Q: What surface of the target does the binder cover?

A: A largely helical face of a spore coat protein from Bacillota, where nonpolar side chains lie among charged ones. Every structure and binding effect here is inferred by computation, not observed.

Q: The target sequence is: MMQLTEMELMHLGEQLRAEALAIAKYATCAQQSTDPKLQQMYSRIADRHRSHYETLLRNVQNLAPQRQF

The starting minibinder is: DKIEDVKNPFDLIRFIANSSPEEILKNLEKIYKFVKKYEDEKNLVELVILYVAAQVINEIFENKPGVTKKQKKILKKLKKLAKKFKKKIKKLL

A model of the two together, with the target as the first chain:
């Protein structure tokens, strides 16, 4: 049903936004850190968010095939 | 990841997520022009992706030092486009 798909899309969009912002945050933290262990920790956190981001993006594409409306 | 390879809103949001803030800022005008082309978009999925992309960029650079006056002007235009996309999304829901 179109209403359920629309609600799912909005939730995925908000999750995409949160993940993209987290990637930027932790990548910046890693770049600014002078402690190698903290640099590695922040980089790994950023990478986990990138993985979630790609999964969310695929889910968005699955809910609404390209160029169809 | 190259801005020249961005052909659709899904490419755009992937570019933003995979680019450093410096790369985004360097390409800010090109990104704005790409998003502007979709100002009258009616596809709900693309509108959501464009809205998220514009929001992420604006939040990354909110209150950041080192952003030029020209770049701040472009960010304001992006914020206005995001509000327009949000209104269109609300009408479609």
């Amino acid at each position: 049903m179109m209403q359920l798909t629309e609600m799912e899309l909005m939730h995925l969009g908000e999750q995409l936004r949160a993940e993209a912002l987290a990637i930027a945050k932790y990548a910046t933290c890693a770049q600014q850190s002078t402690d190698p262990k903290l640099q590695q920790m922040y980089s790994r956190i950023a990478d986990r968010h990138r993985s979630h981001y790609e999964t969310l993006l695929r889910n968005v594409q699955n809910l609404a095939p390209q160029r169809q409306f | 990841d190259k801005i020249e390879d961005v052909k659709n809103p899904f490419d755009l949001i992937r570019f933003i997520a995979n680019s450093s803030p410096e790369e985004i800022l360097k390409n800010l005008e090109k990104i704005y022009k790409f998003v502007k082309k979709y100002e009258d978009e009616k596809n709900l999925v693309e509108l959501v992706i464009l809205y998220v992309a514009a929001q992420v960029i604006n939040e990354i650079f909110e209150n950041k030092p080192g952003v030029t006056k020209k770049q701040k002007k472009i960010l304001k235009k992006l914020k206005k486009l995001a509000k327009k996309f949000k209104k269109k999304i609300k009408k479609l829901l």

Take p.Leu93Phe, in the binder's terminal loop. Is predicted binding weaker than for the starting design, our baseline?

A: The start has no reliable bound pose, so Leu93's contacts are unknown. But no, comparable binding is predicted. Phe93 rests against target Glu6 without evident benefit, and the edit is dropped.

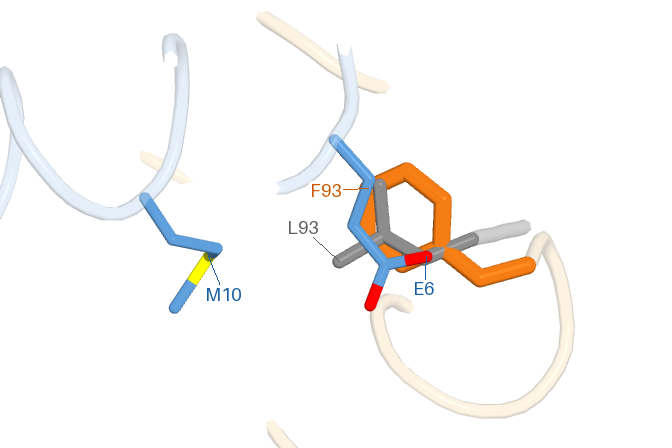
The p.Leu93Phe site, with the old side chain gray, the new one orange, and target Glu6 and Met10 blue. Throughout, dashed lines are the polar contacts of just the one model drawn; the text goes by what most predictions agree on, which may be fewer bonds.

Q: Rate p.Ala17Val, in binder helix 1, as positive, negative or null for affinity. Ala17's contacts are likewise unknown.

A: Positive, by the predictions, and it becomes the baseline. Val17 nestles against target Ala20, Ile23 and Tyr53. Its branched side chain probably fills this nonpolar patch better than a lone methyl.

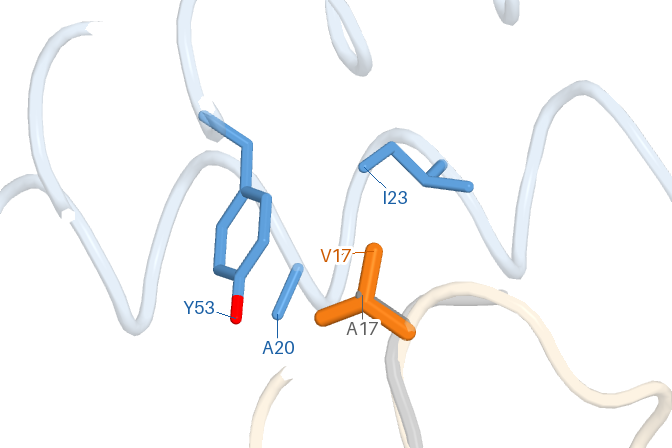
The p.Ala17Val site with target Ala20, Ile23 and Tyr53.

Q: Tell me what p.Ala54Leu does to affinity. Ala54, in binder helix 3, has no lasting target contact.

A: It raises predicted affinity greatly and is kept. Leu54 makes no lasting contact either, but binder Arg14 now meets target Leu57, and binder Asn18 hydrogen-bonds to target Arg50. Leucine may improve the binder's internal packing and so position helix 1.

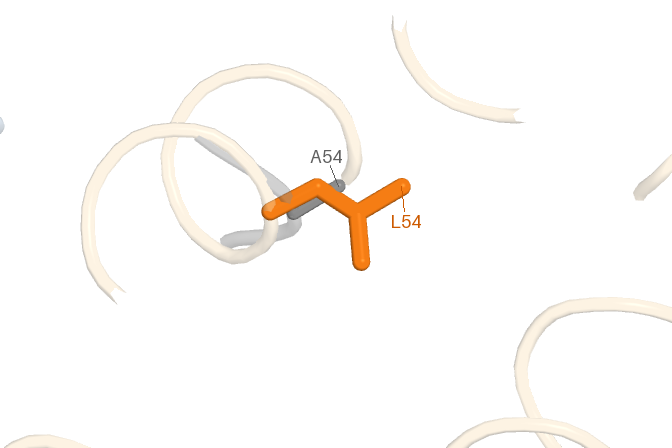
The p.Ala54Leu site, with no target residue close enough to draw.

Q: Binder Ile13, in helix 1, touches target Leu16, Tyr53 and Leu57. Would the p.Ile13Met mutant be expected to bind less well?

A: No, similar binding is expected, and the baseline stands. Met13 retains only target Tyr53; the contacts don't explain why that costs so little.

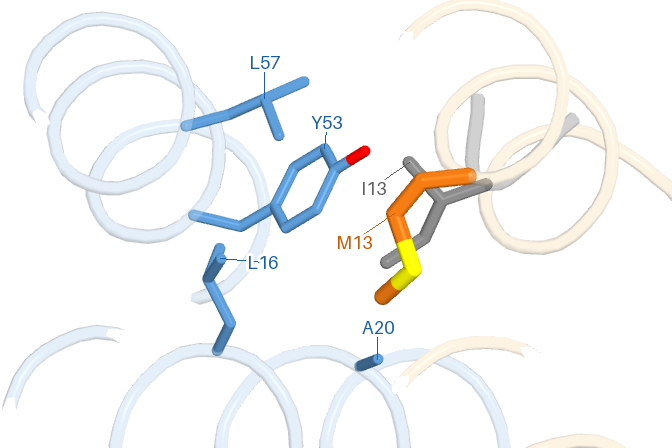
The p.Ile13Met site with target Leu16, Ala20, Tyr53 and Leu57.

Q: Binder Glu29, in helix 2, has no persistent target partner. Is p.Glu29Asp positive, negative or null?

A: Null is the prediction, so it isn't adopted here. Asp29 keeps the charge and also lacks a partner, presumably leaving the interface undisturbed.

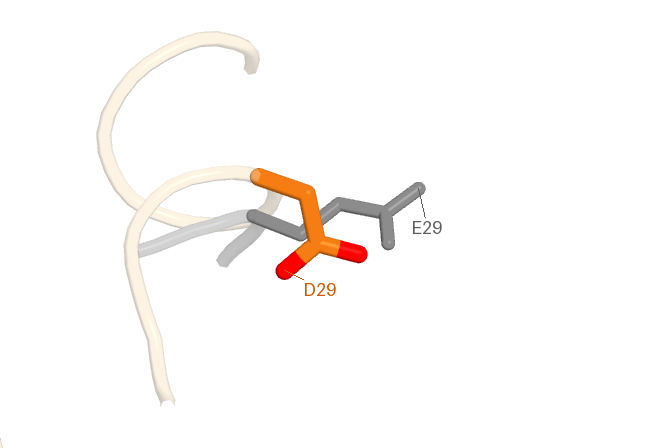
The p.Glu29Asp site, with no target residue nearby.

Q: Binder Ile49, in helix 3, leans on target Val60. What does p.Ile49Met do to affinity?

A: It leaves modelled affinity about unchanged, and Ile49 stays. Met49 reaches target Leu16 as well as Val60, while binder Ile13 loses target Leu57. Gain and loss may cancel.

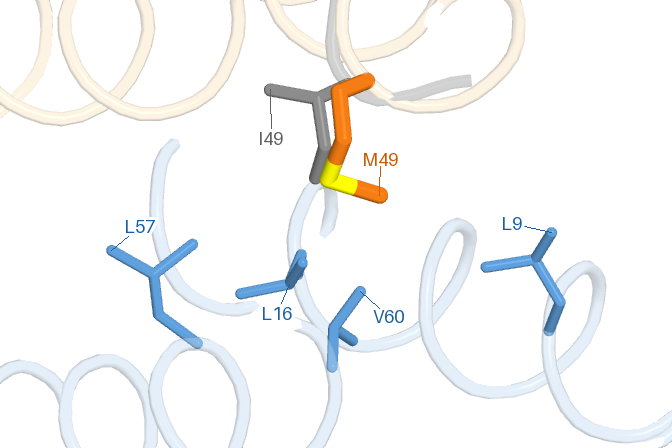
The p.Ile49Met site with target Leu9, Leu16, Leu57 and Val60.

Q: Binder Val52, in helix 3, sits against target Gly13, Leu16 and Arg17. Is the p.Val52Ala mutant expected to bind less well?

A: Yes, it is predicted to bind far more weakly, and it is discarded. No dependable pose remains. Glycine's lack of a side chain probably leaves a hollow that valine fills and alanine cannot.

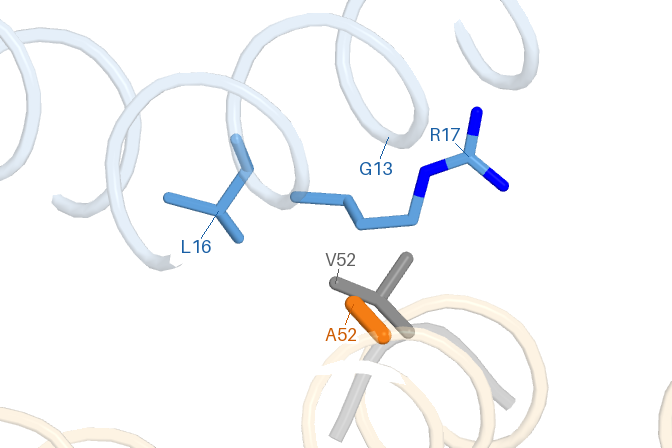
The p.Val52Ala site with target Gly13, Leu16 and Arg17.

Q: Rate p.Val48Ile for affinity. Binder Val48, in helix 3, contacts target Leu9.

A: It is predicted to be strongly negative, so Val48 stays. Ile48 touches target Leu9 and Met10, but binder Val56 loses target Arg17 and Ala20. The extra bulk may shift helix 3 out of its fit.

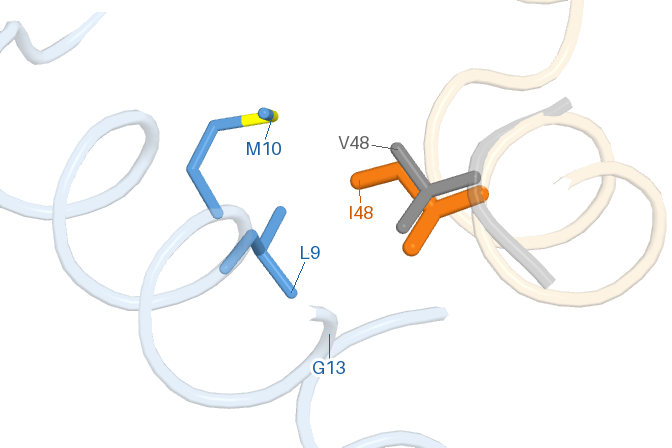
The p.Val48Ile site with target Leu9, Met10 and Gly13.

Q: Tell me what p.Glu29Asp/p.Tyr51Lys does. Neither binder residue, in helices 2 and 3 respectively, consistently touches the target.

A: It raises predicted affinity, and both edits join the baseline. Neither new residue consistently touches the target, so contacts don't explain the gain. Since p.Glu29Asp alone looks neutral, Lys51 probably matters, alone or together with Asp29.

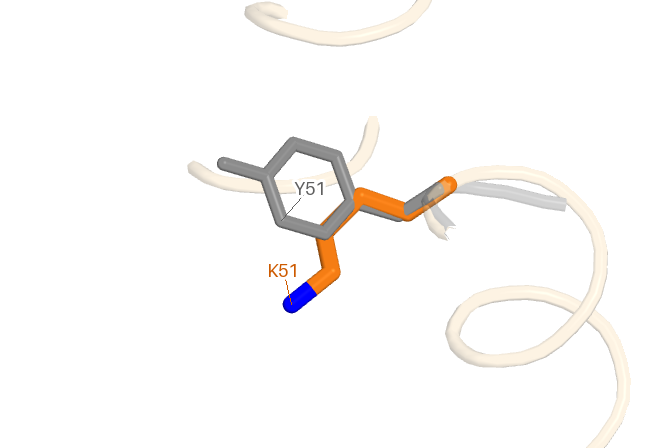
The p.Tyr51Lys site, with no target residue within drawing range.

Q: In binder helix 1, Phe10 lies against target Leu57, Val60 and Gln61. Binder Val17 contacts target Ala20, Ile23 and Tyr53, with a backbone hydrogen bond to Arg50. Would the p.Phe10Tyr/p.Val17Tyr mutant be expected to bind less well?

A: Yes, it is expected to bind much more weakly, and neither edit is kept. This mutant cannot be placed reliably. A hydroxyl at position 10 may be costly to bury, or a ring at 17 too large; the pair doesn't separate these possibilities.

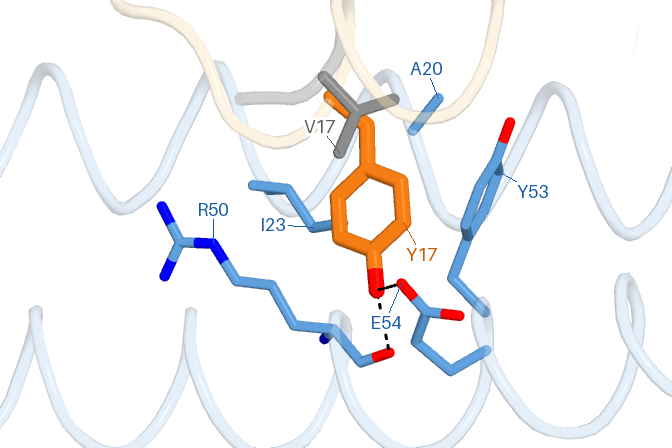
The p.Val17Tyr site with target Ala20, Ile23, Arg50, Tyr53 and Glu54.

Q: In helix 3, binder Val48 now touches target Leu9 and Met10, while binder Glu59 forms a salt bridge with target Arg17 and contacts Leu21. How does p.Val48Ile/p.Glu59Leu rate?

A: Negative for predicted affinity, so both are dropped. Ile48 keeps only target Leu9. Leu59 keeps target Leu21 but, being uncharged, loses the salt bridge, while binder Gln55 gains a hydrogen bond to target Arg17. Ile48 already looks harmful alone, so the lost bridge's cost is unclear.

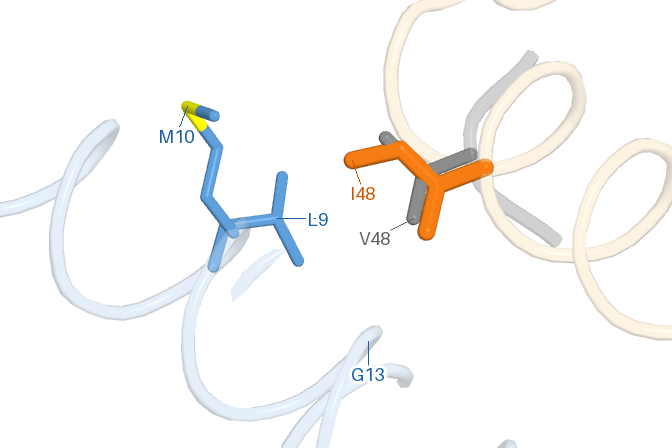
The p.Val48Ile site in the double mutant, with target Leu9, Met10 and Gly13.

Q: Binder Lys64, in a loop, has no regular target contact. What does p.Lys64Tyr do to affinity?

A: It leaves computed affinity much the same and isn't kept. Tyr64 finds no regular partner either, probably being too far from the target.

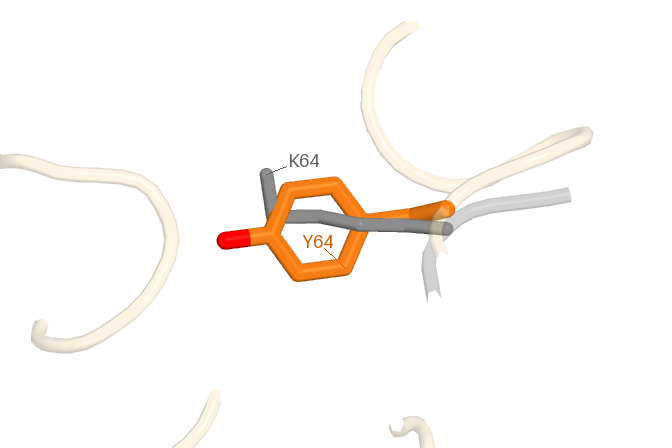
The p.Lys64Tyr site, with no target residue near enough to show.

Q: Binder Leu92, in helix 4, only grazes target Glu6. Would p.Leu92Pro be expected to weaken binding?

A: Yes, predicted binding is weaker, so Leu92 stays. Pro92 still grazes target Glu6, but binder Leu93 loses target Met2, Glu6 and Met10. Proline, lacking a backbone amide hydrogen, may distort the helix end and displace its neighbour.

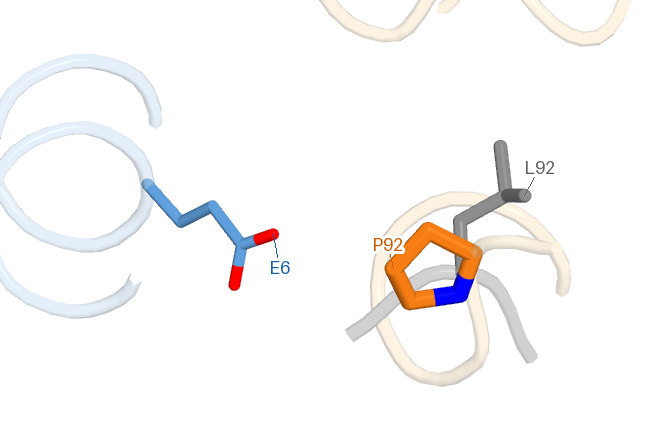
The p.Leu92Pro site with target Glu6.

Q: Binder Leu44, in helix 3, rests on target Leu9. Rate p.Leu44Tyr as positive, negative or null.

A: Strongly negative in the predictions, and it is set aside. Tyr44 still meets target Leu9, but binder Ile89 loses target Met10. The larger, more polar side chain may crowd this end of the interface.

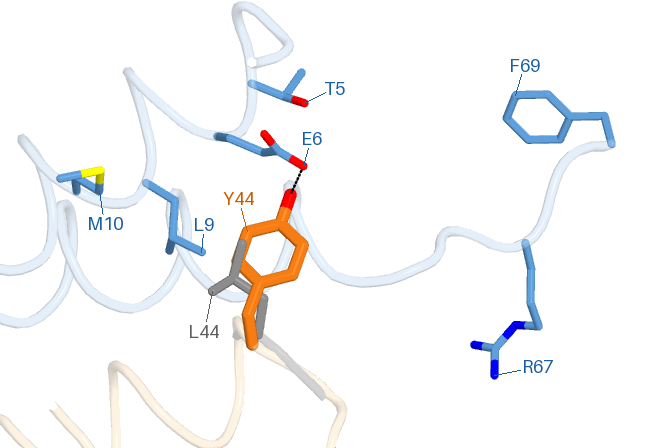
The p.Leu44Tyr site with target Thr5, Glu6, Leu9, Met10, Arg67 and Phe69.

Q: Tell me what p.Ile13Met does on the current baseline, where binder Ile13 still touches target Leu16, Tyr53 and Leu57.

A: Again it leaves predicted affinity about level and isn't adopted. Met13 holds only target Tyr53, suggesting some latitude in this position's nonpolar packing.

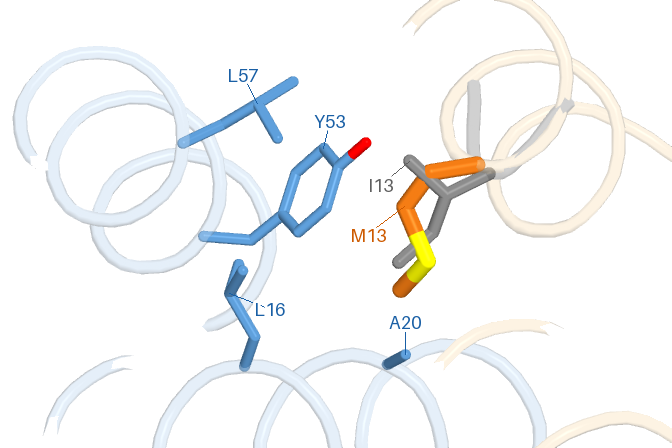
The p.Ile13Met site beside target Leu16, Ala20, Tyr53 and Leu57.

Q: Binder Glu59 pairs with target Arg17 and touches Leu21. Would the p.Glu59Asp mutant be expected to bind less well than the baseline?

A: No, comparable binding is expected, and Glu59 stays. Asp59 preserves both interactions, though binder Val56 loses target Leu21. The shorter acid apparently suffices to reach the arginine.

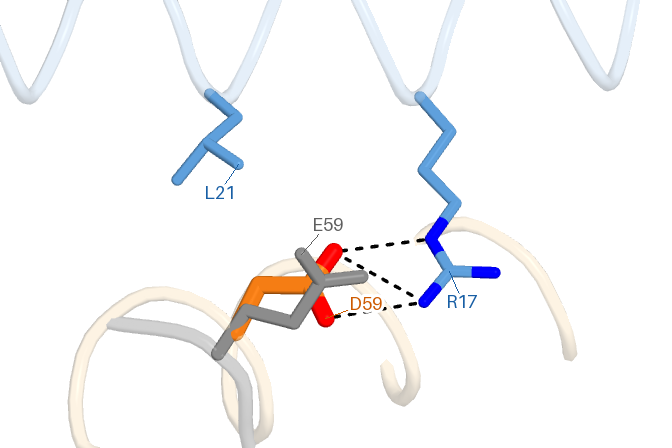
The p.Glu59Asp site with target Arg17 and Leu21.

Q: Binder Arg14, in helix 1, lies against target Leu57. Rate p.Arg14Val for affinity.

A: Null, as modelled, so the baseline holds. Val14 merely brushes target Tyr53 and Leu57, and binder Ile13 loses target Tyr53. Arginine's length and charge seem dispensable here.

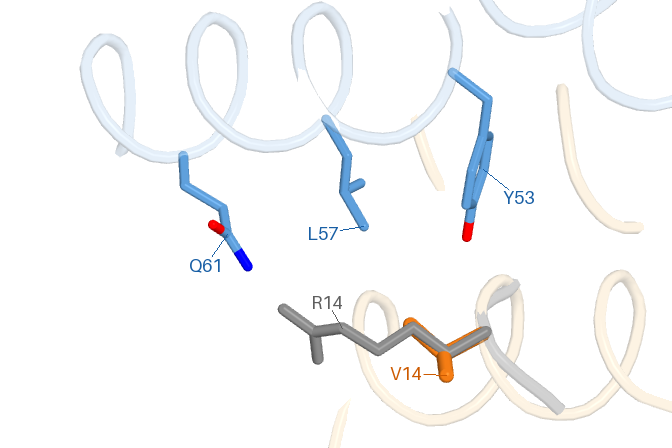
The p.Arg14Val site with target Tyr53, Leu57 and Gln61.

Q: Which design comes out best overall?

A: The one carrying p.Ala17Val/p.Glu29Asp/p.Tyr51Lys/p.Ala54Leu. It is predicted to bind far better than the start, with a confidently modelled interface.

Its sequence is: DKIEDVKNPFDLIRFIVNSSPEEILKNLDKIYKFVKKYEDEKNLVELVILKVALQVINEIFENKPGVTKKQKKILKKLKKLAKKFKKKIKKLL

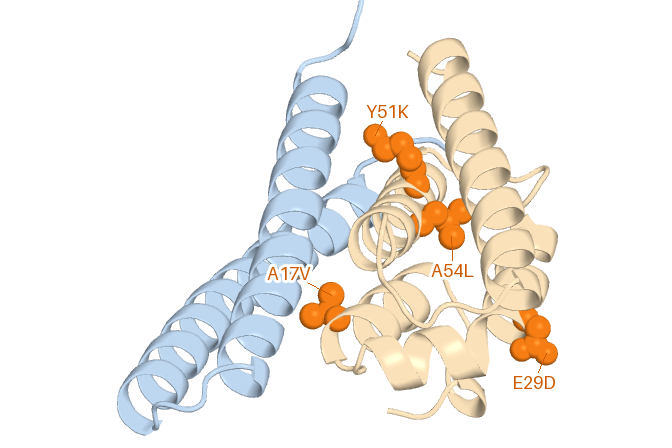
The whole final complex, with the target pale blue, the binder pale orange, and side chains that differ from the start as orange spheres.

Q: What does this target want from a binder?

A: The predictions favor a closely fitted nonpolar face on binder helices 1 and 3. Binder Phe10 and Ile13 cover the area around target Leu57, while a modest branched residue at binder position 17 suits target Ala20, Ile23 and Tyr53. In helix 3, they favor Leu44 and Val48 against target Leu9, and Val52 over target Gly13. Binder Val45, Ile49, Val56 and Ile60 extend that face, and Ile89 and Leu93 cover target Met10. Polar partners meet the arginines: binder Asn18 for target Arg50, and either acid at binder position 59 for target Arg17.

Away from the interface, they favor binder Leu54, and Lys51 together with Asp29. They disfavor shrinking binder position 52 to alanine, isoleucine at 48, tyrosine at 44, paired tyrosines at 10 and 17, and proline at 92.